Stepwise mutation of a minibinder against an Actinomycetes VOC family protein

The target was a VOC family protein from Actinomycetes, possibly a single domain of it, with the sequence: MGPLADAEVVAFVPSSDLTRSGKFFAEVLGLTIVEATLYAVVARGAGTTVRITLVNELAPQPFTVLGWVVPDIGRAVADLTEHGVVFLRYPGMPQDVAGVWASPSGDKVAWFADPDGNVLSLTEFAGQLVTGAC

The starting design was an 82-residue minibinder: EKRYRVKLKVRKIKKGGKLYFRFRLFFYDEDGNLLDVKTFLIEDKNGKFDSLDYEMEAILNEDELKKPLPIIFEMMYFFVRR

Predicted starting complex, target first:
Amino acid sequence: MGPLADAEVVAFVPSSDLTRSGKFFAEVLGLTIVEATLYAVVARGAGTTVRITLVNELAPQPFTVLGWVVPDIGRAVADLTEHGVVFLRYPGMPQDVAGVWASPSGDKVAWFADPDGNVLSLTEFAGQLVTGAC
Amino acid sequence: EKRYRVKLKVRKIKKGGKLYFRFRLFFYDEDGNLLDVKTFLIEDKNGKFDSLDYEMEAILNEDELKKPLPIIFEMMYFFVRR
Repeated sequence: MGPLADAEVVAFVPSSDLTRSGKFFAEVLGLTIVEATLYAVVARGAGTTVRITLVNELAPQPFTVLGWVVPDIGRAVADLTEHGVVFLRYPGMPQDVAGVWASPSGDKVAWFADPDGNVLSLTEFAGQLVTGAC
Repeated sequence: EKRYRVKLKVRKIKKGGKLYFRFRLFFYDEDGNLLDVKTFLIEDKNGKFDSLDYEMEAILNEDELKKPLPIIFEMMYFFVRR
């Protein structure tokens, strides 16, 4: 058992505008705001805590900083698109019309950005056969 | 601004009695000249030998090319995670 195996992970996401970011995470992504201060907004989803941290200057990176595993990426993409999310497209990459990339193993991924340009993602793992027996 | 093309090719190969995913990244300038090839071998410990013939590409500007191409590397994970 590793030293952090039972510890809850907190994800930190930079923001140049906490009000805007808080609205996005709450109203678009559906997380619950559990704390809001002048310097941070804390949002909580199923077993995940996201601390949105105010920064003076932000240079978003071209990699995923936070992502969600979803049971049905098509539904998730459709729902987020209805809430105004525009999924990222990379020229030449085999993404469908909604922005979903399917790997040869059947795993599916879609990328989008928060209001500051931080890259976020959704992943649907292809079902390995999993019995309902624990 | 100058554009570059990066092509990813993924194949399964057998080497030394083991199976591998072979990832090749081909870098081209906008005139189509091959500038570089990077090759990665990752053992496929769980797989049977089957054909895999996957290709994709991205068109990048010079600033994007300086970065490590993280979206492409994120995608590579999904080939080998099983």

All structures and binding changes described here were computed predictions, not laboratory measurements.

The first step, E74->S in the binder's helix, was expected to reduce affinity sharply. In the starting design, E74 formed hydrogen bonds with target T64, including its backbone, and with target W111. The serine variant could not be placed on the target with confidence. Serine is much shorter than glutamate and probably could not reach these partners, so the starting design was kept.

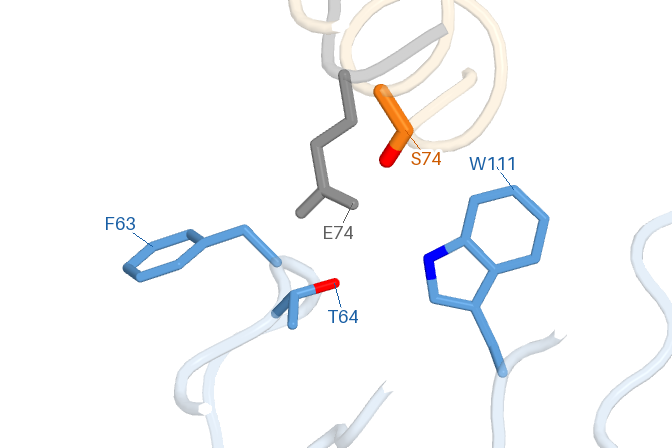
Close-up of E74->S, with the old side chain in gray, the new one in orange, and target F63, T64 and W111 in blue. Dashes in these pictures mark polar contacts in a single prediction; the discussion ignores those that don't recur across predictions.

The helix mutation F79->M was computed to be unfavorable and was dropped. Binder F79 had rested against target W101 and P104, whereas the variant had no reliable binding arrangement. Methionine is hydrophobic but flexible, and it may have been a poor substitute for a flat ring beside the rings of tryptophan and proline.

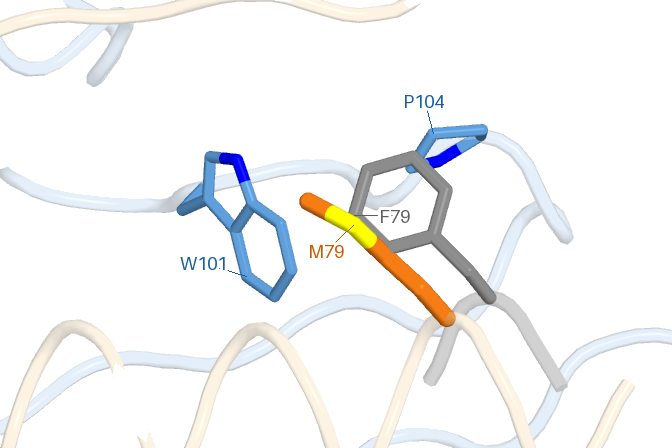
Binder mutation F79->M with target W101 and P104.

R81->N, in the loop at the binder's C-terminus, was expected to reduce affinity. R81 had formed a salt bridge with target D107 and lay against both that residue and target F125. The variant's placement was uncertain, but a short, neutral asparagine would presumably give up both the charge pairing and the reach of arginine. R81 was retained.

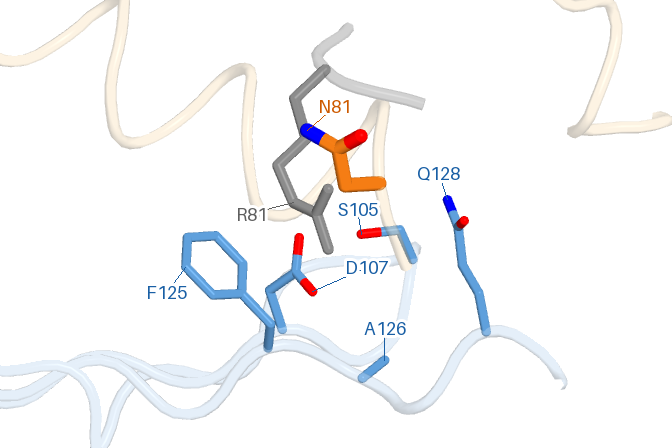
R81->N laid onto the earlier design's pose, with target S105, D107, F125, A126 and Q128.

The next step, F79->A in the binder's helix, was computed to be strongly unfavorable and was discarded. No dependable complex was predicted. Alanine leaves only a methyl group where the phenyl ring had met target W101 and P104. The penalty was larger than with methionine, which suggested that nonpolar bulk supplied part of what this position needed.

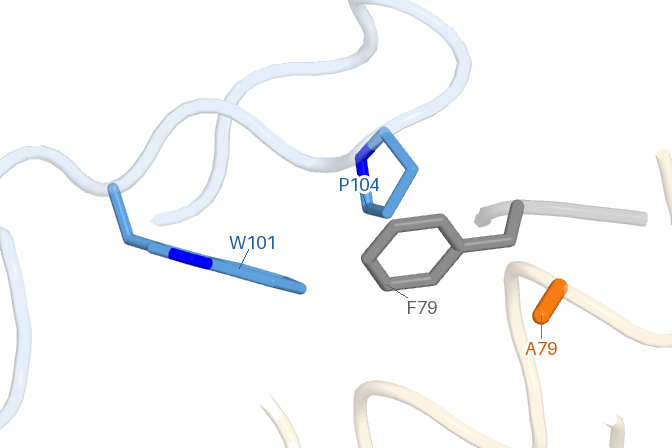
Binder mutation F79->A with target W101 and P104.

At the binder's C-terminal residue, R82->Y was expected to reduce affinity. R82 had only grazed target S105, and the tyrosine variant was not confidently positioned, so the contacts did not explain the loss. Arginine stayed in the design.

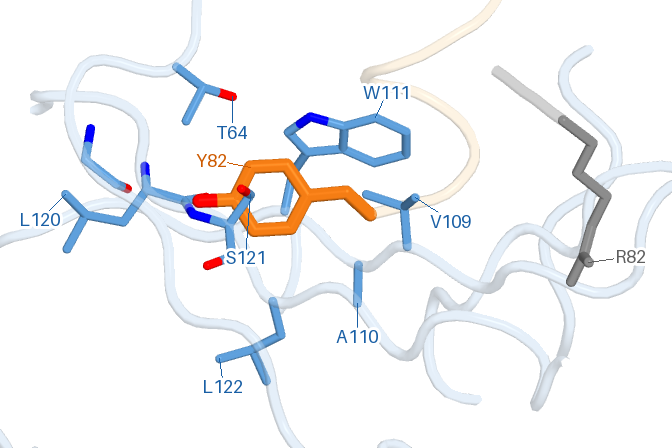
R82->Y laid onto the earlier design's pose, with target residues including T64, V109, W111 and L122.

For E74->Q in the binder's helix, the computed effect was strongly unfavorable, and the mutation was not kept. The variant's binding geometry was unresolved. Glutamine has about the reach of glutamate, but it is neutral and replaces an accepting oxygen with a hydrogen bond donor. Taken with the serine result, this suggested that target T64 and W111 called for the carboxylate itself, and that a polar side chain of similar length was insufficient.

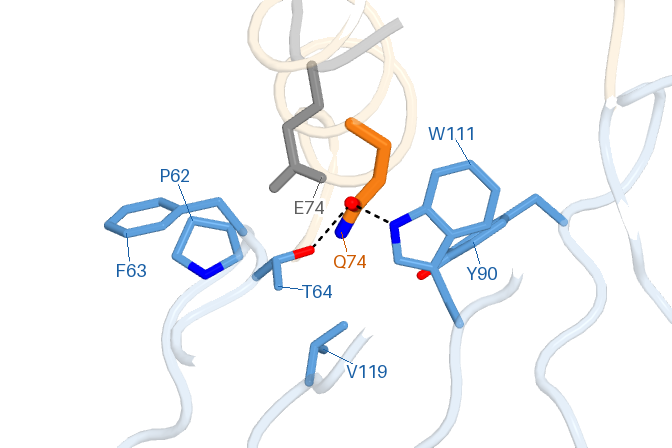
Binder mutation E74->Q with target residues including F63, T64, Y90 and W111.

P70->I, also in the binder's helix, was expected to reduce affinity greatly. P70 had sat against target P62 and F63, and no trustworthy placement emerged once it was replaced. The compact proline ring may have fitted this target loop better than a branched side chain, or its restricted backbone may have helped shape the helix. Proline was retained.

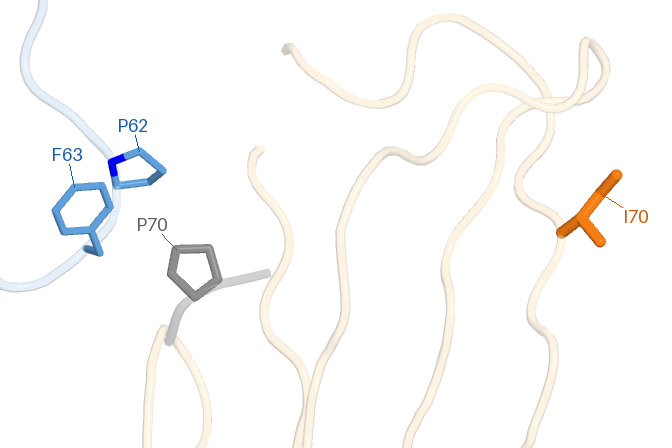
P70->I laid onto the earlier design's pose, with target P62 and F63.

In the binder's fourth strand, M56->Q was computed to be unfavorable and was set aside. M56 had made a nonpolar contact with target M93. The variant's contacts could not be established, but glutamine is similar in length to methionine, so the likely cost was the introduction of a polar amide at a hydrophobic patch.

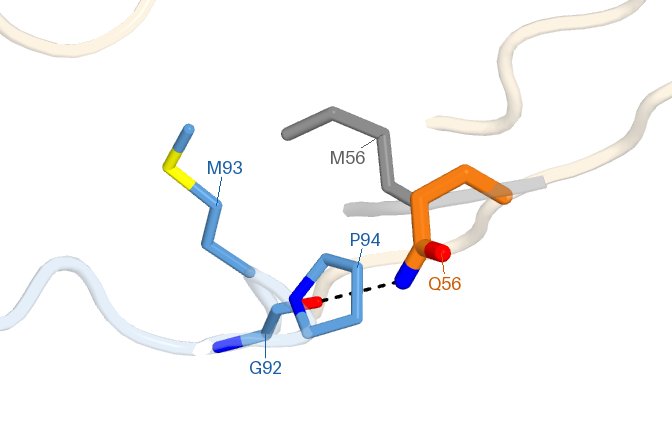
Binder mutation M56->Q with target G92, M93 and P94.

The helix mutation F79->Y was expected to reduce affinity and was not adopted. Tyrosine preserved the aromatic ring that had met target W101 and P104, yet the predicted complex was unreliable. Aromatic character alone therefore seemed insufficient, perhaps because the added hydroxyl crowded the site or was buried without a partner.

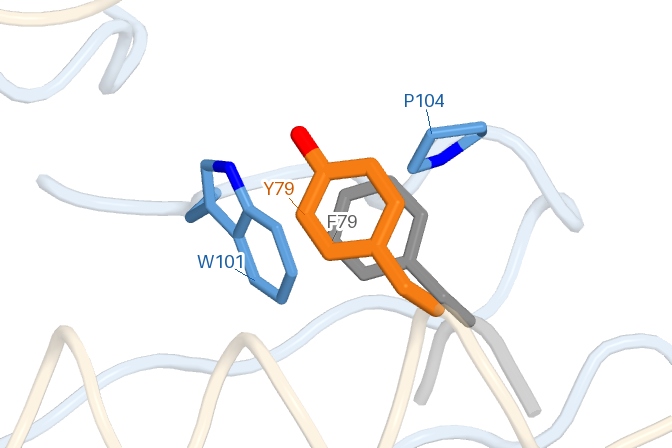
Binder mutation F79->Y with target W101 and P104.

L8->F, in the binder's first strand, was expected to enhance affinity greatly, and this variant became the best design so far. Neither leucine nor phenylalanine at this position made steady contact with the target. New contacts appeared instead along the binder's fourth strand, where M56 met target G92, and A58 and L60 met target P91. The larger side chain may have improved the binder's internal packing and thereby settled that strand against the target loop. Subsequent variants carried F8.

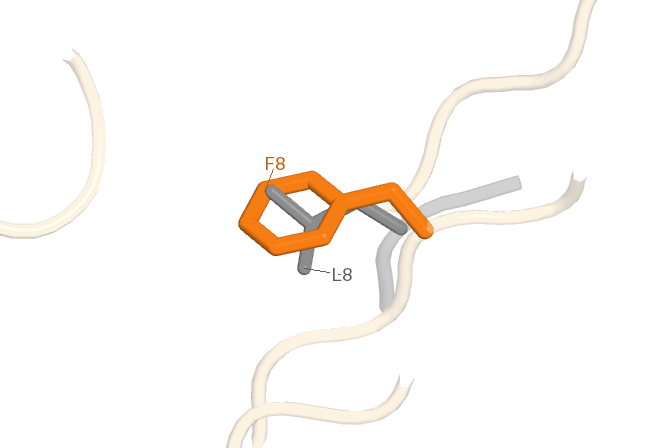
Binder mutation L8->F, with no target residue close enough to be drawn.

Y54->E, in the binder's fourth strand, was computed to be strongly unfavorable relative to the best design so far. Y54 had formed a hydrogen bond with target W101 and leaned on target P104. Glutamate still touched P104, but the hydrogen bond was gone. Binder L52 also lost contact with target P104, and binder M56 with target G92 and M93. Tyrosine thus appeared to anchor this stretch of strand on a largely nonpolar surface poorly suited to a carboxylate, and it was retained.

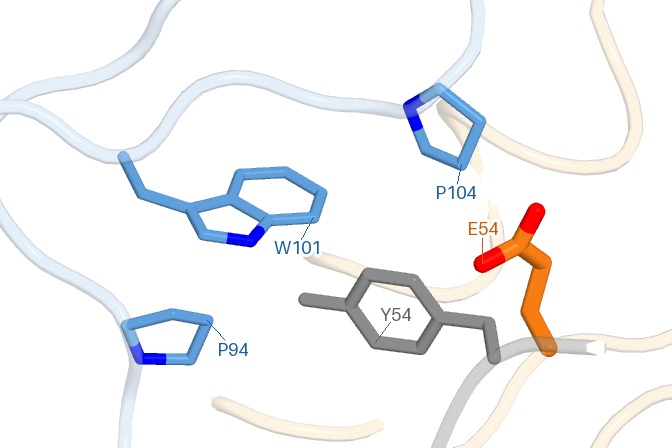
Binder mutation Y54->E with target P94, W101 and P104.

P68->Y, in the binder's helix, was computed to be favorable and joined L8->F in the best design so far. P68 had made no persistent contact with the target. Y68 lay against target Y90 and P91 and formed a hydrogen bond with the backbone of P91. The predicted gain plausibly came from both parts of tyrosine, with the ring covering nonpolar surface and the hydroxyl able to donate to a backbone carbonyl. These contacts extended the binder's coverage of the loop already engaged by its fourth strand.

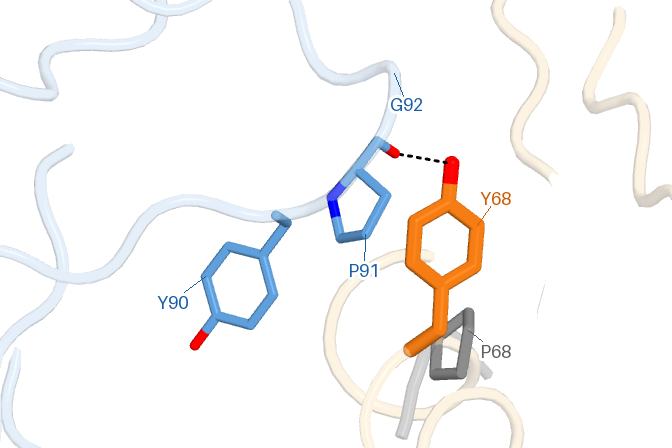
Binder mutation P68->Y with target Y90, P91 and G92.

The next step, D63->E in the binder's helix, was expected to leave affinity essentially unchanged. Neither residue engaged the target consistently, so lengthening the side chain while keeping its charge probably had little to act on. The mutation was not carried forward.

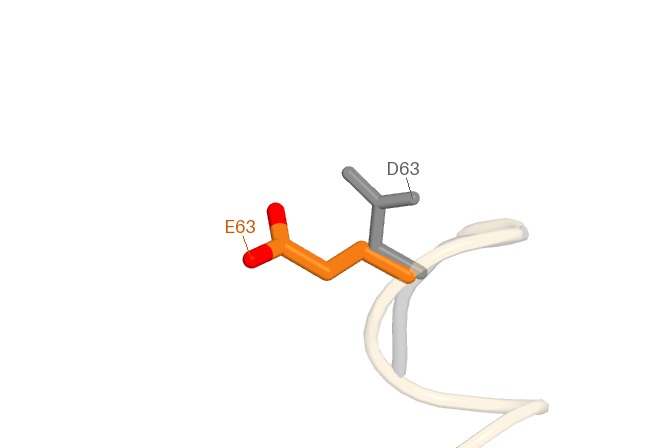
Binder mutation D63->E, with no target residue near enough to show.

In the binder's fourth strand, E55->S was computed to be neutral and was not kept. Although position 55 lay between the interface residues Y54 and M56, neither glutamate nor serine there held a contact with the target. Side chains alternate between the faces of a strand, so this one probably pointed away from the interface.

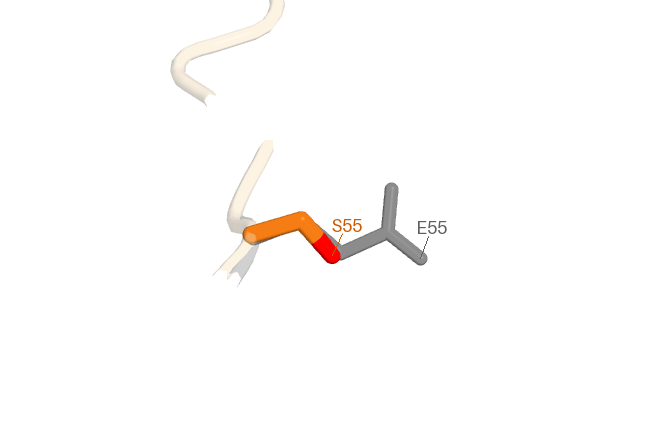
Binder mutation E55->S, with no target residue within drawing range.

L19->N, in the binder's second strand, made no appreciable difference to predicted affinity. The position had no stable target contact before or after the mutation, which may explain why it tolerated a change from a hydrophobic to a polar side chain. The best design so far kept L19.

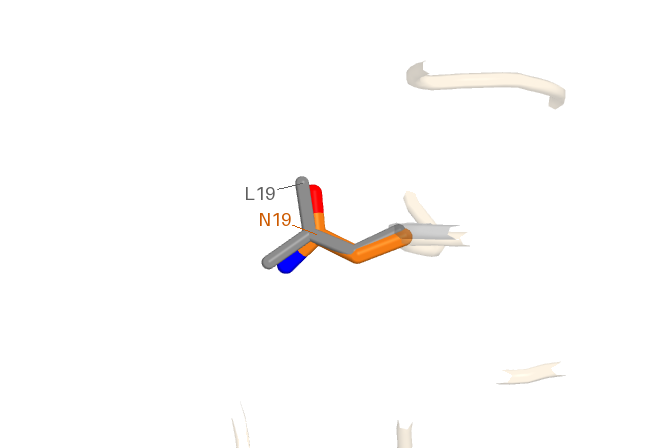
Binder mutation L19->N, with no target residue close enough to appear.

For K48->S, in a binder loop, the expected affinity was about the same as that of the best design so far. Neither side chain made lasting contact with the target, and the lysine's charge appeared to contribute little to the interface. The mutation was not adopted.

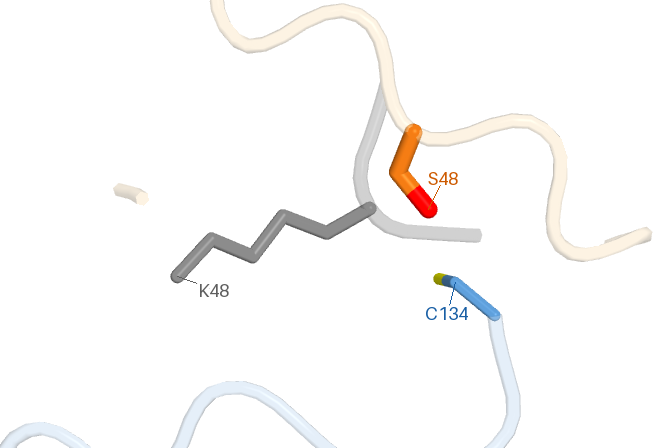
Binder mutation K48->S with target C134.

F79->H, in the binder's helix, was expected to reduce affinity sharply and was discarded. Histidine still lay against target W101 and P104, but packing was lost elsewhere, between binder M56 and target G92 and between binder E74 and target T64. The smaller, more polar ring may have seated less well and disturbed the wider interface. Together with the methionine, alanine and tyrosine variants, this pointed to a preference for a ring that was both large and wholly nonpolar.

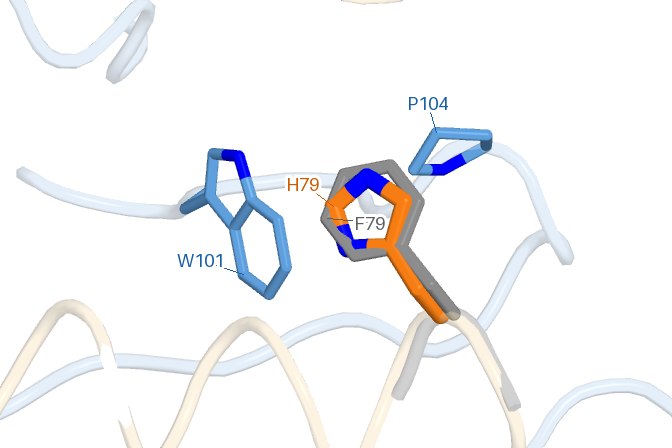
Binder mutation F79->H with target W101 and P104.

E57->K, in the binder's fourth strand, was computed to be neither favorable nor unfavorable. Both glutamate and lysine only brushed target P91 and G92. Those residues are uncharged, which probably helped make the charge reversal inconsequential. E57 was retained.

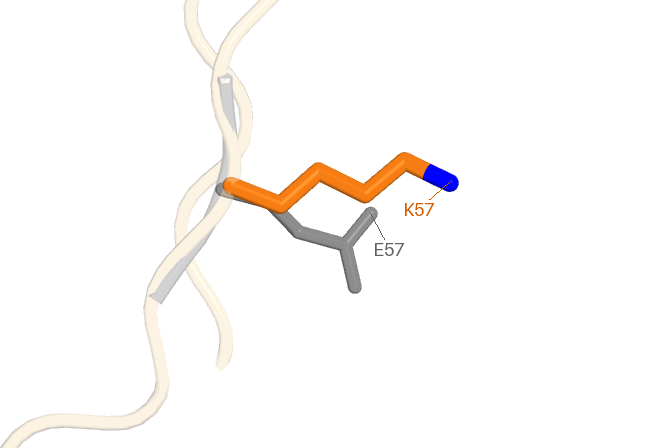
Binder mutation E57->K, with no target residue close enough to be drawn.

The best design overall combined L8->F and P68->Y. It had a confidently predicted interface and was expected to bind far better than the starting design. Its sequence was: EKRYRVKFKVRKIKKGGKLYFRFRLFFYDEDGNLLDVKTFLIEDKNGKFDSLDYEMEAILNEDELKKYLPIIFEMMYFFVRR

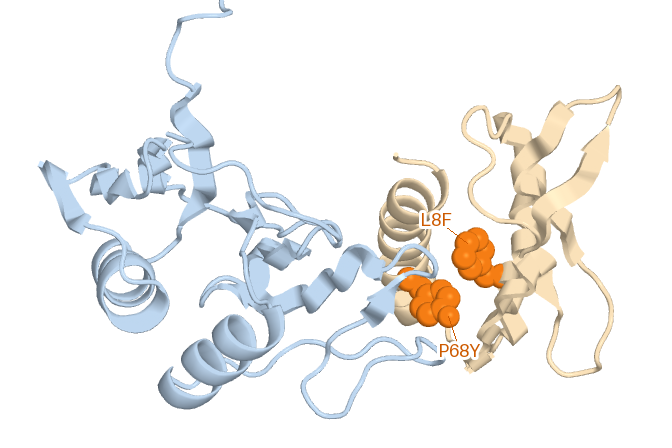
The whole final complex, with the target in pale blue, the binder in pale orange, and side chains that differ from the start as orange spheres.

The predictions favored a binder that covered the target's aromatic and proline residues with nonpolar side chains and added specific polar anchors. In the binder's helix, these were a glutamate at 74 for hydrogen bonds to target T64 and W111, a phenylalanine at 79 against target W101 and P104, and a proline at 70 against target P62 and F63. In the fourth strand they favored a tyrosine at 54 for target W101 and P104 and a methionine at 56 for target M93, and in the terminal loop an arginine at 81 paired with target D107. Binder I71, M75 and F78 also covered hydrophobic target surface, including Y90, W101, V109 and W111, although they were never mutated.

Predicted gains coincided with fuller engagement of the target loop around P91, directly through a tyrosine at binder position 68 and apparently indirectly through a phenylalanine at position 8. The predictions disfavored removing the charge at binder positions 74 or 81, shrinking or adding polarity to F79, and placing glutamate at 54, glutamine at 56, isoleucine at 70 or tyrosine at 82. The mutations tried at binder positions 19, 48, 55, 57 and 63, which had little or no contact with the target, were tolerated but offered no computed benefit.